# Side-chain requirements for a nanobody against ClpS

A protein surface built largely from β-strands poses an awkward chemical problem for a binder. At the site considered here, on ATP-dependent Clp protease adapter protein ClpS 1, small and branched aliphatic side chains lie beside the end of a helix, with charged residues close by. A partner must shield the nonpolar patches from water without leaving the neighbouring polar groups unsatisfied.

The target sequence was: MNDAVTKPKTRTKTKVERPKLHKVILINDDYTPREFVTMILKAEFRMTEDQAYKVMITAHKLGACVVAVFTRDVAETKATRATDAGRAKGYPLLFTTEPEE

The starting binder, a nanobody (VHH) of 121 residues, was: QLQLVESGGGLVQAGGSMRLSCAASGTISSMIMGWHRQAPGKQRELVARIYRGYIKYDDSVKGRFTISRDNTKNTVYLQMNSLKVEDTAVYYCAAVSLSFSGGGVVYSAYWGQGTQVTVSS

A model of the two together, with the target as the first chain:
Amino acid sequence: MNDAVTKPKTRTKTKVERPKLHKVILINDDYTPREFVTMILKAEFRMTEDQAYKVMITAHKLGACVVAVFTRDVAETKATRATDAGRAKGYPLLFTTEPEE
Amino acid sequence: QLQLVESGGGLVQAGGSMRLSCAASGTISSMIMGWHRQAPGKQRELVARIYRGYIKYDDSVKGRFTISRDNTKNTVYLQMNSLKVEDTAVYYCAAVSLSFSGGGVVYSAYWGQGTQVTVSS
């Protein structure tokens, strides 16, 4: 998905308030099976198998990995859905968000 | 470029304690911070890492070492207790910035120059 441009919220002559983008971040844990992590990355974030594997391995190595960038409401919704999918299986899988710098 | 400066190393007797500090030249609140160590003739290994409140320790130090961070001071700490001769190494602070640009994940990694910890029996 392109990070570009939604319609401006209001018309102004000088400054337009633009929604800050937010990162969705996968937090590593030692309990969620790798195959489940990659399945969620593919299903919720539309990754290929290779992309999902790289994100999963990066989170394992570094403790966290950026998954995607969206507007705040979309990022929060997708992070919550992905987290809840793990919770439904009893896993401590966690996706969180933070503002993009 | 983010700069990291370790301090607090030195000589300590086995069973003793030591606190390492890593002062960063910029904001670390959104970064993955960590301590690594390298003993003579061995590969550098992760000791501990922290991202926000999420922490992992190497099994060899669990229960003895504590990583913490103070975002207002841009500083990361490693409290080392019950030190063993096997903990003798150069300890490095590391910071990783994760960002998303051009349709992909971009990593920037920063390392300090290290501080020597020597544990004598």

Numbering is sequential along each chain and follows no antibody scheme. Every structure and every effect on binding described here came from computation, and none from experiment. Each mutant was made from, and compared with, the best design up to that point, termed the baseline.

## K56Y/L98D

In the starting binder, K56 of CDR2 formed a salt bridge with target D30, while L98 of CDR3 lay against the target strand residues C65 and V66. The K56Y/L98D mutant probably bound far more weakly, according to the prediction, and was discarded.

No reliable binding geometry emerged. Tyrosine cannot replace the charge of lysine, and aspartate is costly to bury against nonpolar side chains, so either swap could have been responsible.

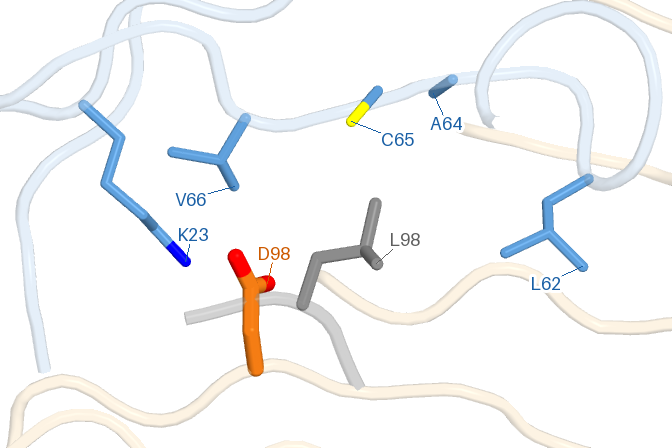
The L98D swap, laid onto the earlier design's pose, with the old side chain in gray, the new one in orange and target K23, L62, A64, C65 and V66 in blue. Each close-up shows one of several predicted models, with close polar atoms joined by dashes; the text counts only contacts that most of the models share.

## Y54L/L98I

Binder Y54, which rested on target I27 and L94, became leucine, and binder L98, beside target C65 and V66, became isoleucine. The upshot was much weaker predicted binding, and the starting design remained the baseline.

The mutant could not be placed on the target with confidence, so contacts offered no explanation. Both positions stayed hydrophobic, which suggests that shape mattered, whether through the lost ring at 54 or the branch nearer the backbone at 98.

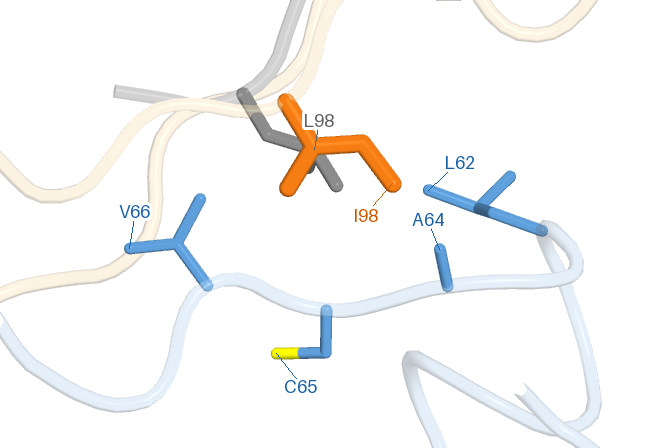
The L98I swap beside target L62, A64, C65 and V66.

## S30R

Binder S30, in CDR1, was hydrogen-bonded to the target's terminal residue, E101, before its replacement by arginine. In the calculations, S30R appeared to boost binding, and this mutant became the baseline.

R30 lay along target E98 and P99 and made a hydrogen bond to the P99 backbone. Arginine probably suited this acidic stretch because it combines a long packing surface with a positively charged tip that donates hydrogen bonds.

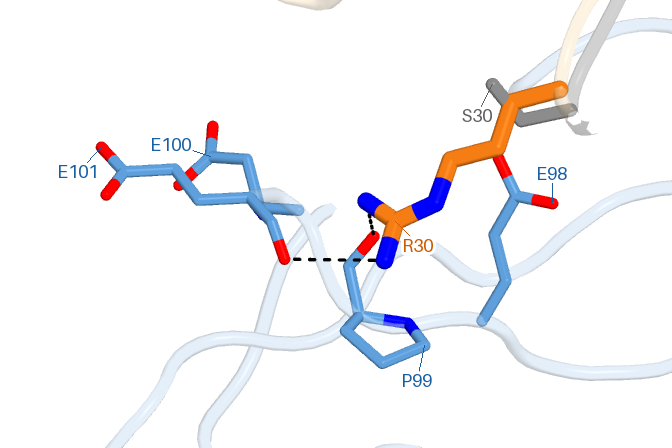
The S30R swap beside target E98, P99, E100 and E101.

## F100Y/V105P

Two CDR3 residues were changed together: F100, which covered the target strand from V66 to V69, and V105, which touched target C65. The mutant's computed affinity was seemingly higher than that of the baseline, and both swaps were carried forward.

Y100 and P105 kept the partners of their predecessors, while binder L98 lost contact with target C65. The contacts therefore did not explain the gain. Proline may have restrained the loop in a useful conformation, or tyrosine may have suited a partly exposed position, but neither swap was tested alone.

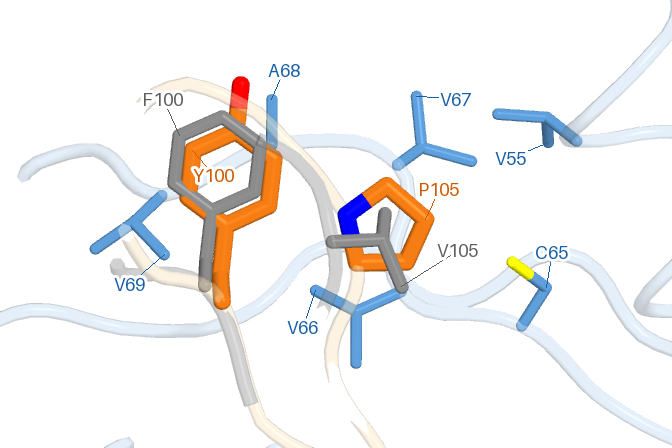
The F100Y and V105P swaps with target V55 and C65 to V69.

## R30V/Y107L

Valine replaced binder R30, the partner of target E98 and P99, and leucine replaced binder Y107, which by now leaned on T58 and L62 of the target helix. When binding was modelled, the result was a loss relative to the baseline, which was retained.

V30 reached only E98, and L107 only L62. Binder R52 also lost a hydrogen bond to the backbone of target T97. Both shorter side chains covered less of the target, and either may have contributed.

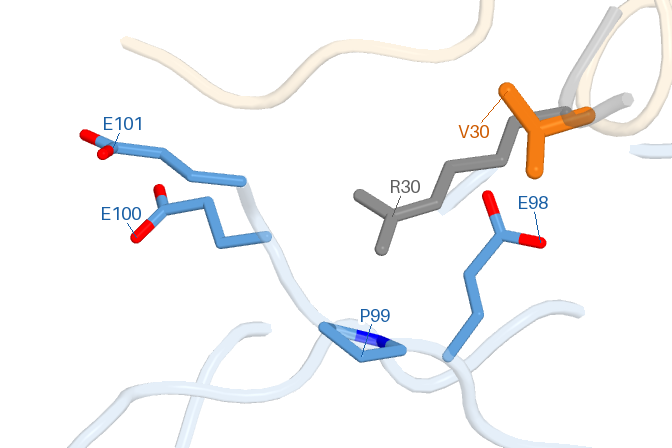
The R30V swap near target residues E98 to E101.

## Y51H

Binder Y51, in CDR2, sat on a hydrophobic patch formed by target I25, I27 and A64 and was hydrogen-bonded to target E98. Substituting histidine reduced the predicted affinity, so tyrosine stayed.

H51 only grazed the patch and lacked the bond to E98. A new hydrogen bond from binder Y107 to target K61 evidently did not compensate. The smaller, more polar ring was presumably a poorer cover for aliphatic side chains.

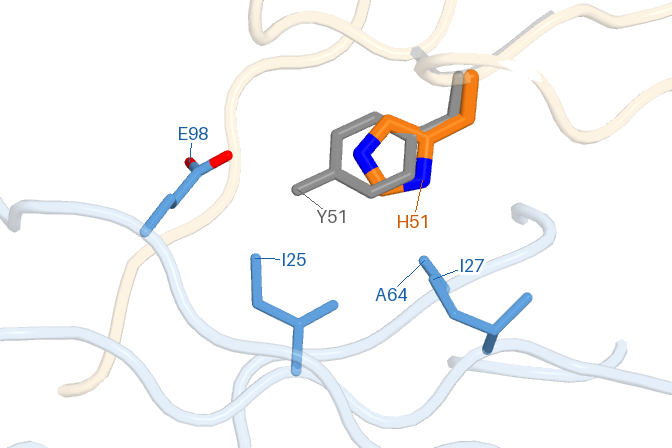
The Y51H swap with target I25, I27, A64 and E98.

## I32Y/Y51N

This mutant put tyrosine in place of binder I32, which contacted target L62 and A64, and asparagine in place of binder Y51, which spanned the hydrophobic patch and target E98. By prediction, it probably bound far less well, and neither swap was kept.

The modelling gave no dependable arrangement of the complex. Asparagine was likely too small and polar for the patch, and a ring at position 32 may have crowded the end of the target helix, although these effects could not be separated.

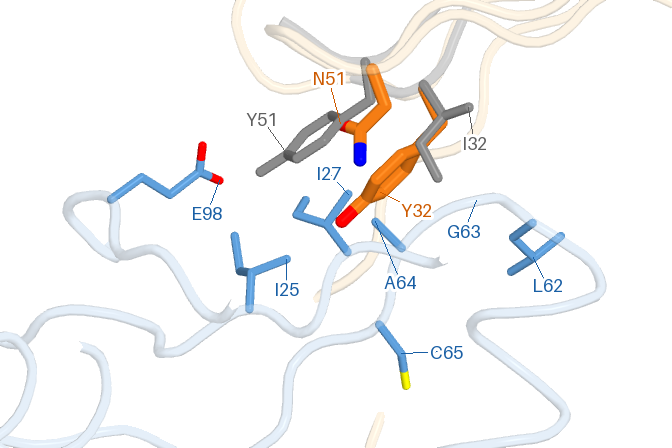
The Y51N and I32Y swaps, laid onto the earlier design's pose, with target I25, I27, L62 to C65 and E98.

## Y51L/Y107K

Two binder tyrosines were exchanged, Y51 on target I25, I27, A64 and E98, and Y107 on target T58 and L62. What emerged was a large fall in predicted binding, and the baseline stood.

L51 made only marginal contact with I27 and A64, and K107 retained L62 alone. Binder R30 also lost its packing against target P99 and came close to the like charge of target K23. Reduced coverage and this repulsion may both have counted against the mutant.

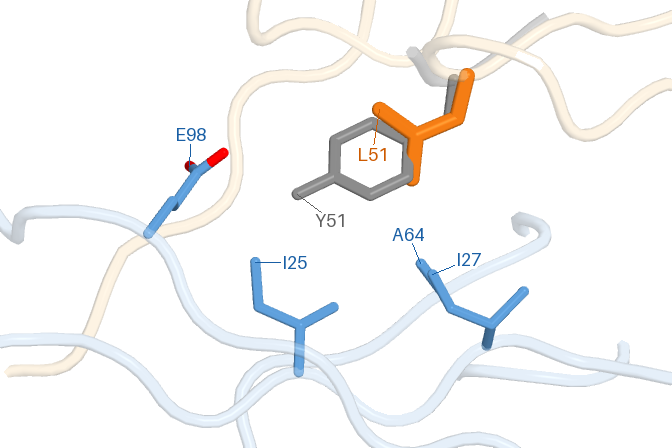
The Y51L swap with target I25, I27, A64 and E98.

## R30A

Binder R30, which ran along target E98 and P99 and bonded to the latter's backbone, was cut back to alanine. As computed, the swap appeared to compromise binding, and it was not adopted.

A30 scarcely reached E98, and binder R52 again lost its hydrogen bond to the target T97 backbone. Since the same bond had disappeared in the valine-containing mutant, arginine may also have helped to position CDR2.

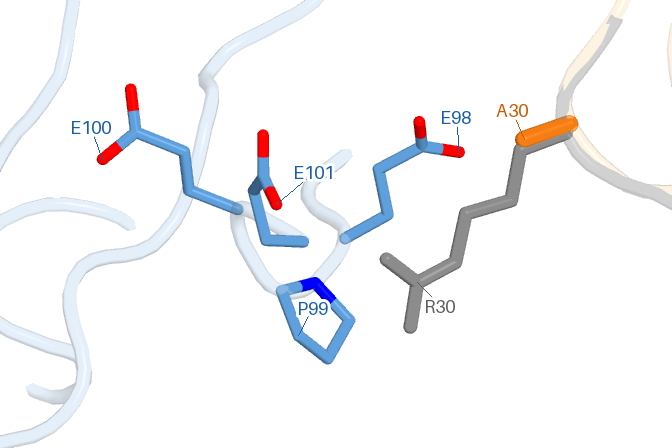
The R30A swap near target residues E98 to E101.

## S108N

Binder S108, a CDR3 residue with no persistent target contact, was changed to asparagine. The predicted affinity seemed about the same as that of the baseline, which was left unchanged.

N108 likewise found no lasting partner. An exchange of small polar residues outside the contact surface probably left the interface undisturbed.

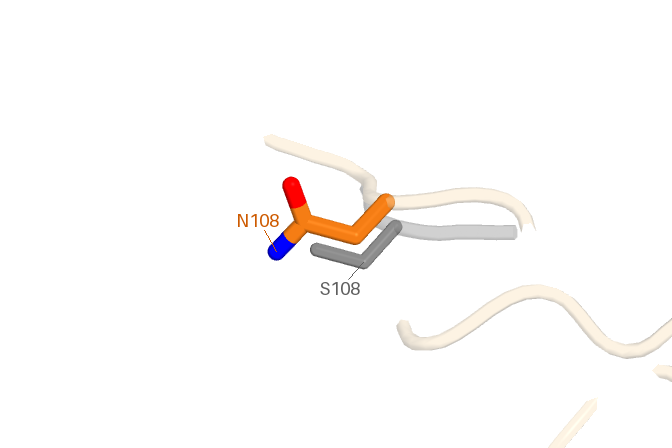
The S108N swap, with no target residue near enough to be drawn.

## P105V/Y107F

Binder P105, against target C65, was returned to valine, while binder Y107, against target T58 and L62, lost its hydroxyl group. Examination of the modelled binding showed a loss relative to the baseline, and both swaps were dropped.

V105 still met C65, but F107 merely brushed L62. Binder L98 gained contacts with target C65 and V66 without rescuing the mutant. A more flexible loop, a looser hold on the helix, or both could account for the result.

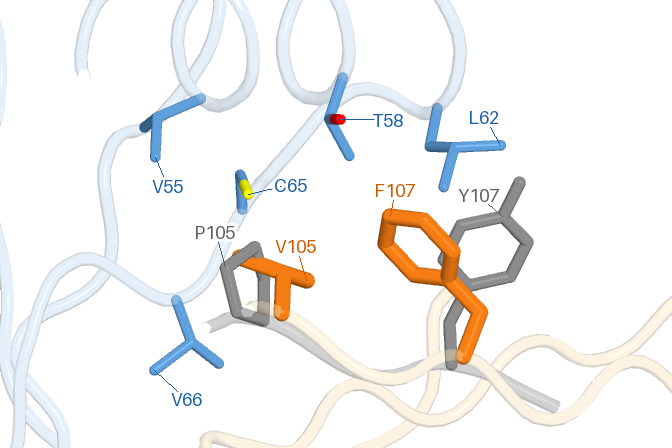
The P105V and Y107F swaps with target V55, T58, L62, C65 and V66.

## Y100V/Y107F

Here Y107F, at the contact with target T58 and L62, was paired with valine in place of binder Y100, whose ring extended over target V66 to V69. The double substitution lowered the computed affinity and was set aside.

V100 touched only V69, whereas F107 kept T58 and L62 and added target C65. Lost coverage of the strand was thus the more visible defect. Both mutants containing F107 had fared worse, however, so a role for the hydroxyl could not be excluded.

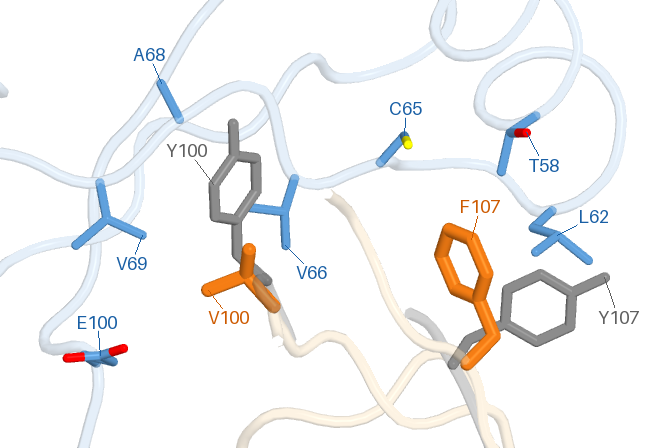
The Y100V and Y107F swaps with target T58, L62, C65, V66, A68 and V69.

## Y51T

Threonine was introduced alone at binder Y51, the residue that covered target I25, I27 and A64 and bonded to E98. The prediction was that this mutant probably bound much worse, and the baseline was kept.

T51 contacted only target G63, and other CDR2 contacts changed with it. Binder Y54 exchanged target L94 for packing and a hydrogen bond with N28, binder R49 left target G63 and bonded to the K61 backbone, and binder K56 lost its salt bridge to target D30. The large ring therefore seemed to seat the whole loop, which might explain why histidine, still a ring, had been less damaging.

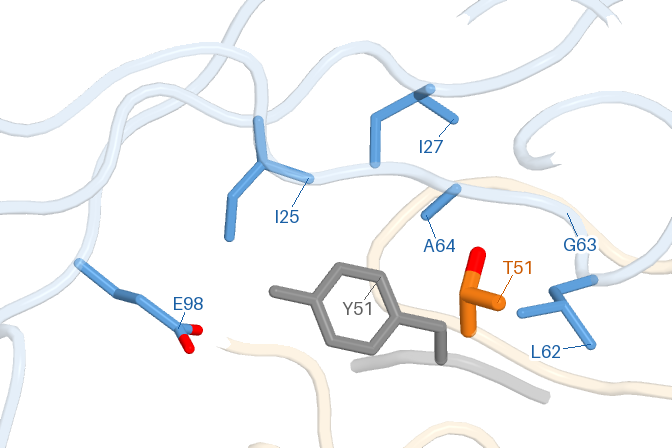
The Y51T swap with target I25, I27, L62, G63, A64 and E98.

## P105L

Binder P105, which rested on target C65, was replaced by leucine. Put simply, the mutant was predicted to bind less well, and proline was retained.

L105 met target V66 instead, as did binder L98. Meanwhile binder Y100 lost target V67 and A68, and binder Y107 lost target L62. Losses on both sides of the swap suggested that a compact residue at 105 let the two tyrosines settle, consistent with the full strand coverage seen with valine in the starting design.

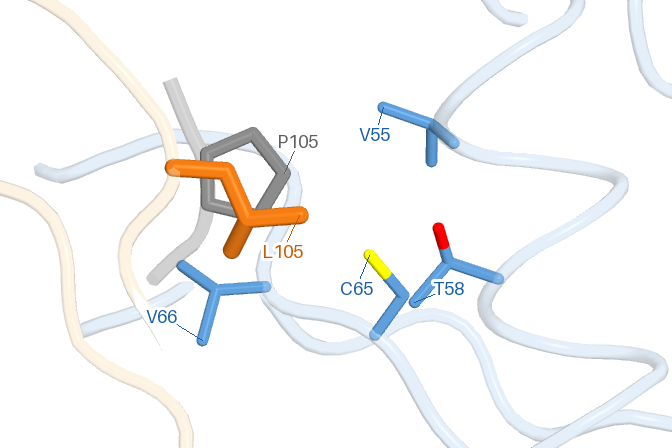
The P105L swap with target V55, T58, C65 and V66.

## Y51V/L98F

Binder Y51, on the hydrophobic patch and target E98, became valine. Binder L98, which now touched target A64 and bonded through its own backbone to target K23, became phenylalanine. In the calculations the pair appeared to compromise binding severely, and it was rejected.

V51 kept I27 and A64 but lost I25 and E98. F98 preserved the leucine's contacts and added target I25 and V66. Given the other swaps at 51, removal of tyrosine was the likelier cause, while the effect of phenylalanine alone remained unknown.

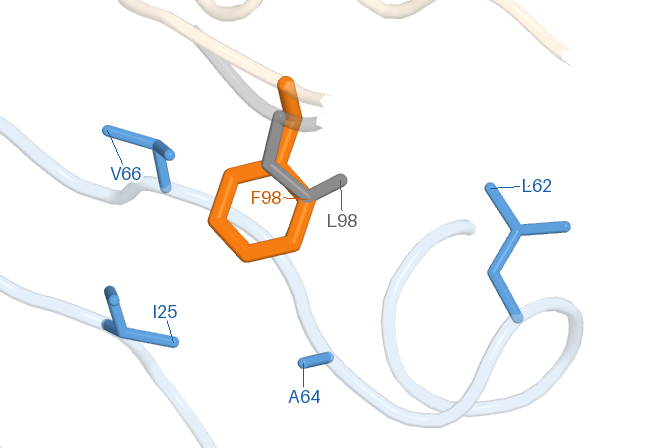
The L98F swap with target I25, L62, A64 and V66.

## Y54H/A109R

Histidine replaced binder Y54, which lay on target I27 and L94, and arginine replaced binder A109, a CDR3 residue without a stable target contact. The predicted affinity seemingly exceeded that of the baseline, and both swaps were adopted.

H54 retained only I27, R109 lightly touched target L62, and binder P105 gained contact with V55 in the target helix. These small changes did not clearly explain the gain. CDR3 may have settled more favourably, but neither swap could be credited individually.

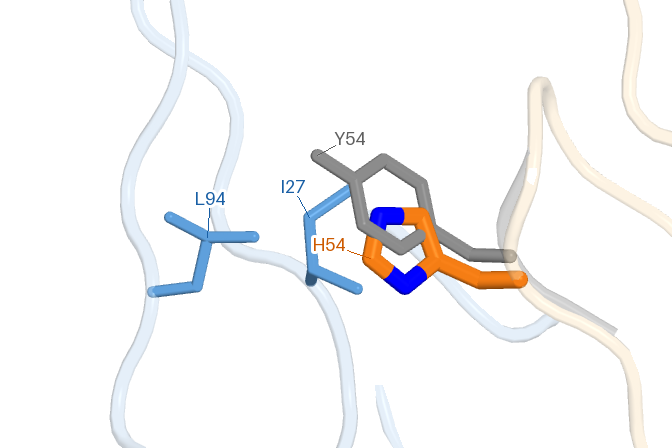
The Y54H swap with target I27 and L94.

## R30S

Binder R30, still lying along target E98 and P99 and bonded to the P99 backbone, was reverted to serine. When binding was computed, the result was a loss against the new baseline, so arginine stayed.

S30 made only glancing contact with E98 and did not recover its original bond to target E101. Together with the alanine mutant, this supported the inference that the position benefited from arginine's reach and hydrogen bonding, and perhaps its charge.

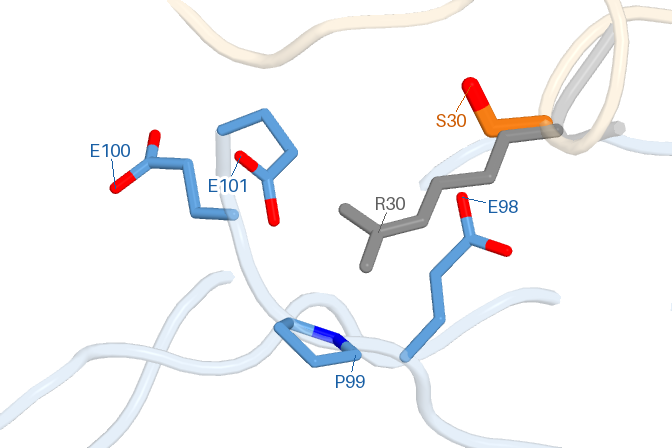
The R30S swap near target residues E98 to E101.

## I32V/R49K

Two conservative swaps were combined. Binder I32 contacted target L62 and A64, while binder R49 lay against target L62 and G63 and bonded to the L62 backbone. The substitutions reduced the expected affinity and were not carried forward.

V32 hardly reached its partners, and K49 kept its packing but bonded to the backbone of target K61 instead. Binder Y107 gained a hydrogen bond to K61, and binder P105 lost target V55. The fit around the helix end seemed sensitive to exact side-chain geometry, though the cost could not be assigned to either swap.

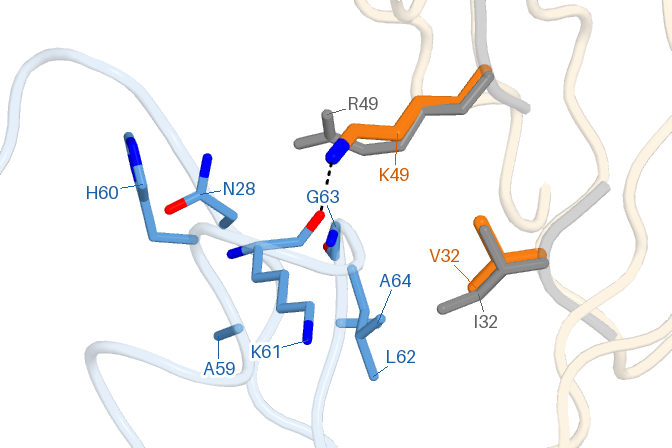
The R49K and I32V swaps with target N28 and A59 to A64.

## The combined design: S30R/Y54H/F100Y/V105P/A109R

The best design overall carried these five swaps. It was predicted to bind far better than the starting nanobody, and its interface was modelled with confidence.

Its sequence was: QLQLVESGGGLVQAGGSMRLSCAASGTISRMIMGWHRQAPGKQRELVARIYRGHIKYDDSVKGRFTISRDNTKNTVYLQMNSLKVEDTAVYYCAAVSLSYSGGGPVYSRYWGQGTQVTVSS

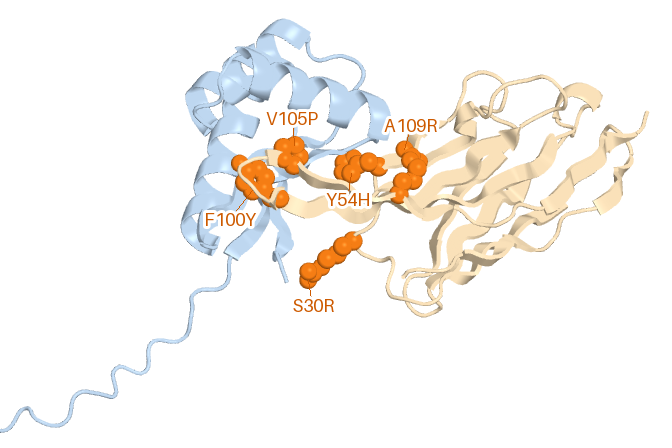
The whole final complex, with the target in pale blue, the binder in pale orange and the side chains that differ from the start as orange spheres.

The predictions favoured broad aromatic side chains over the target's aliphatic surfaces. Binder Y51 covered target I25, I27 and A64, and every mutant that replaced it fared worse. Its hydrogen bond to target E98 was absent from the final model, where binder R52 formed a salt bridge with that residue, so coverage may have been its main contribution. Binder Y100 spanned target V66 to V69 and binder Y107 covered target T58 and L62, although the evidence for these two came from paired swaps.

Beside the acidic residues, the predictions favoured long, basic side chains. The clearest case was binder R30 along target E98 and P99, and binder K56 remained paired with target D30. Around target L62 to A64, the preferred design kept binder I32, R49 and L98, with compact P105 against target V55 and C65. Binder H54 and R109 were favoured only as a pair, and position 108 tolerated asparagine.

The predictions argued chiefly against shortening binder residue 30, placing a smaller side chain at 51, or putting a bulky leucine at 105. Paired swaps also cautioned against an acid at 98 and against removing the rings at 54, 100 or 107. Retaining hydrophobicity or charge was often insufficient, and the modelled interface favoured side chains that also had the length and shape to reach their partners.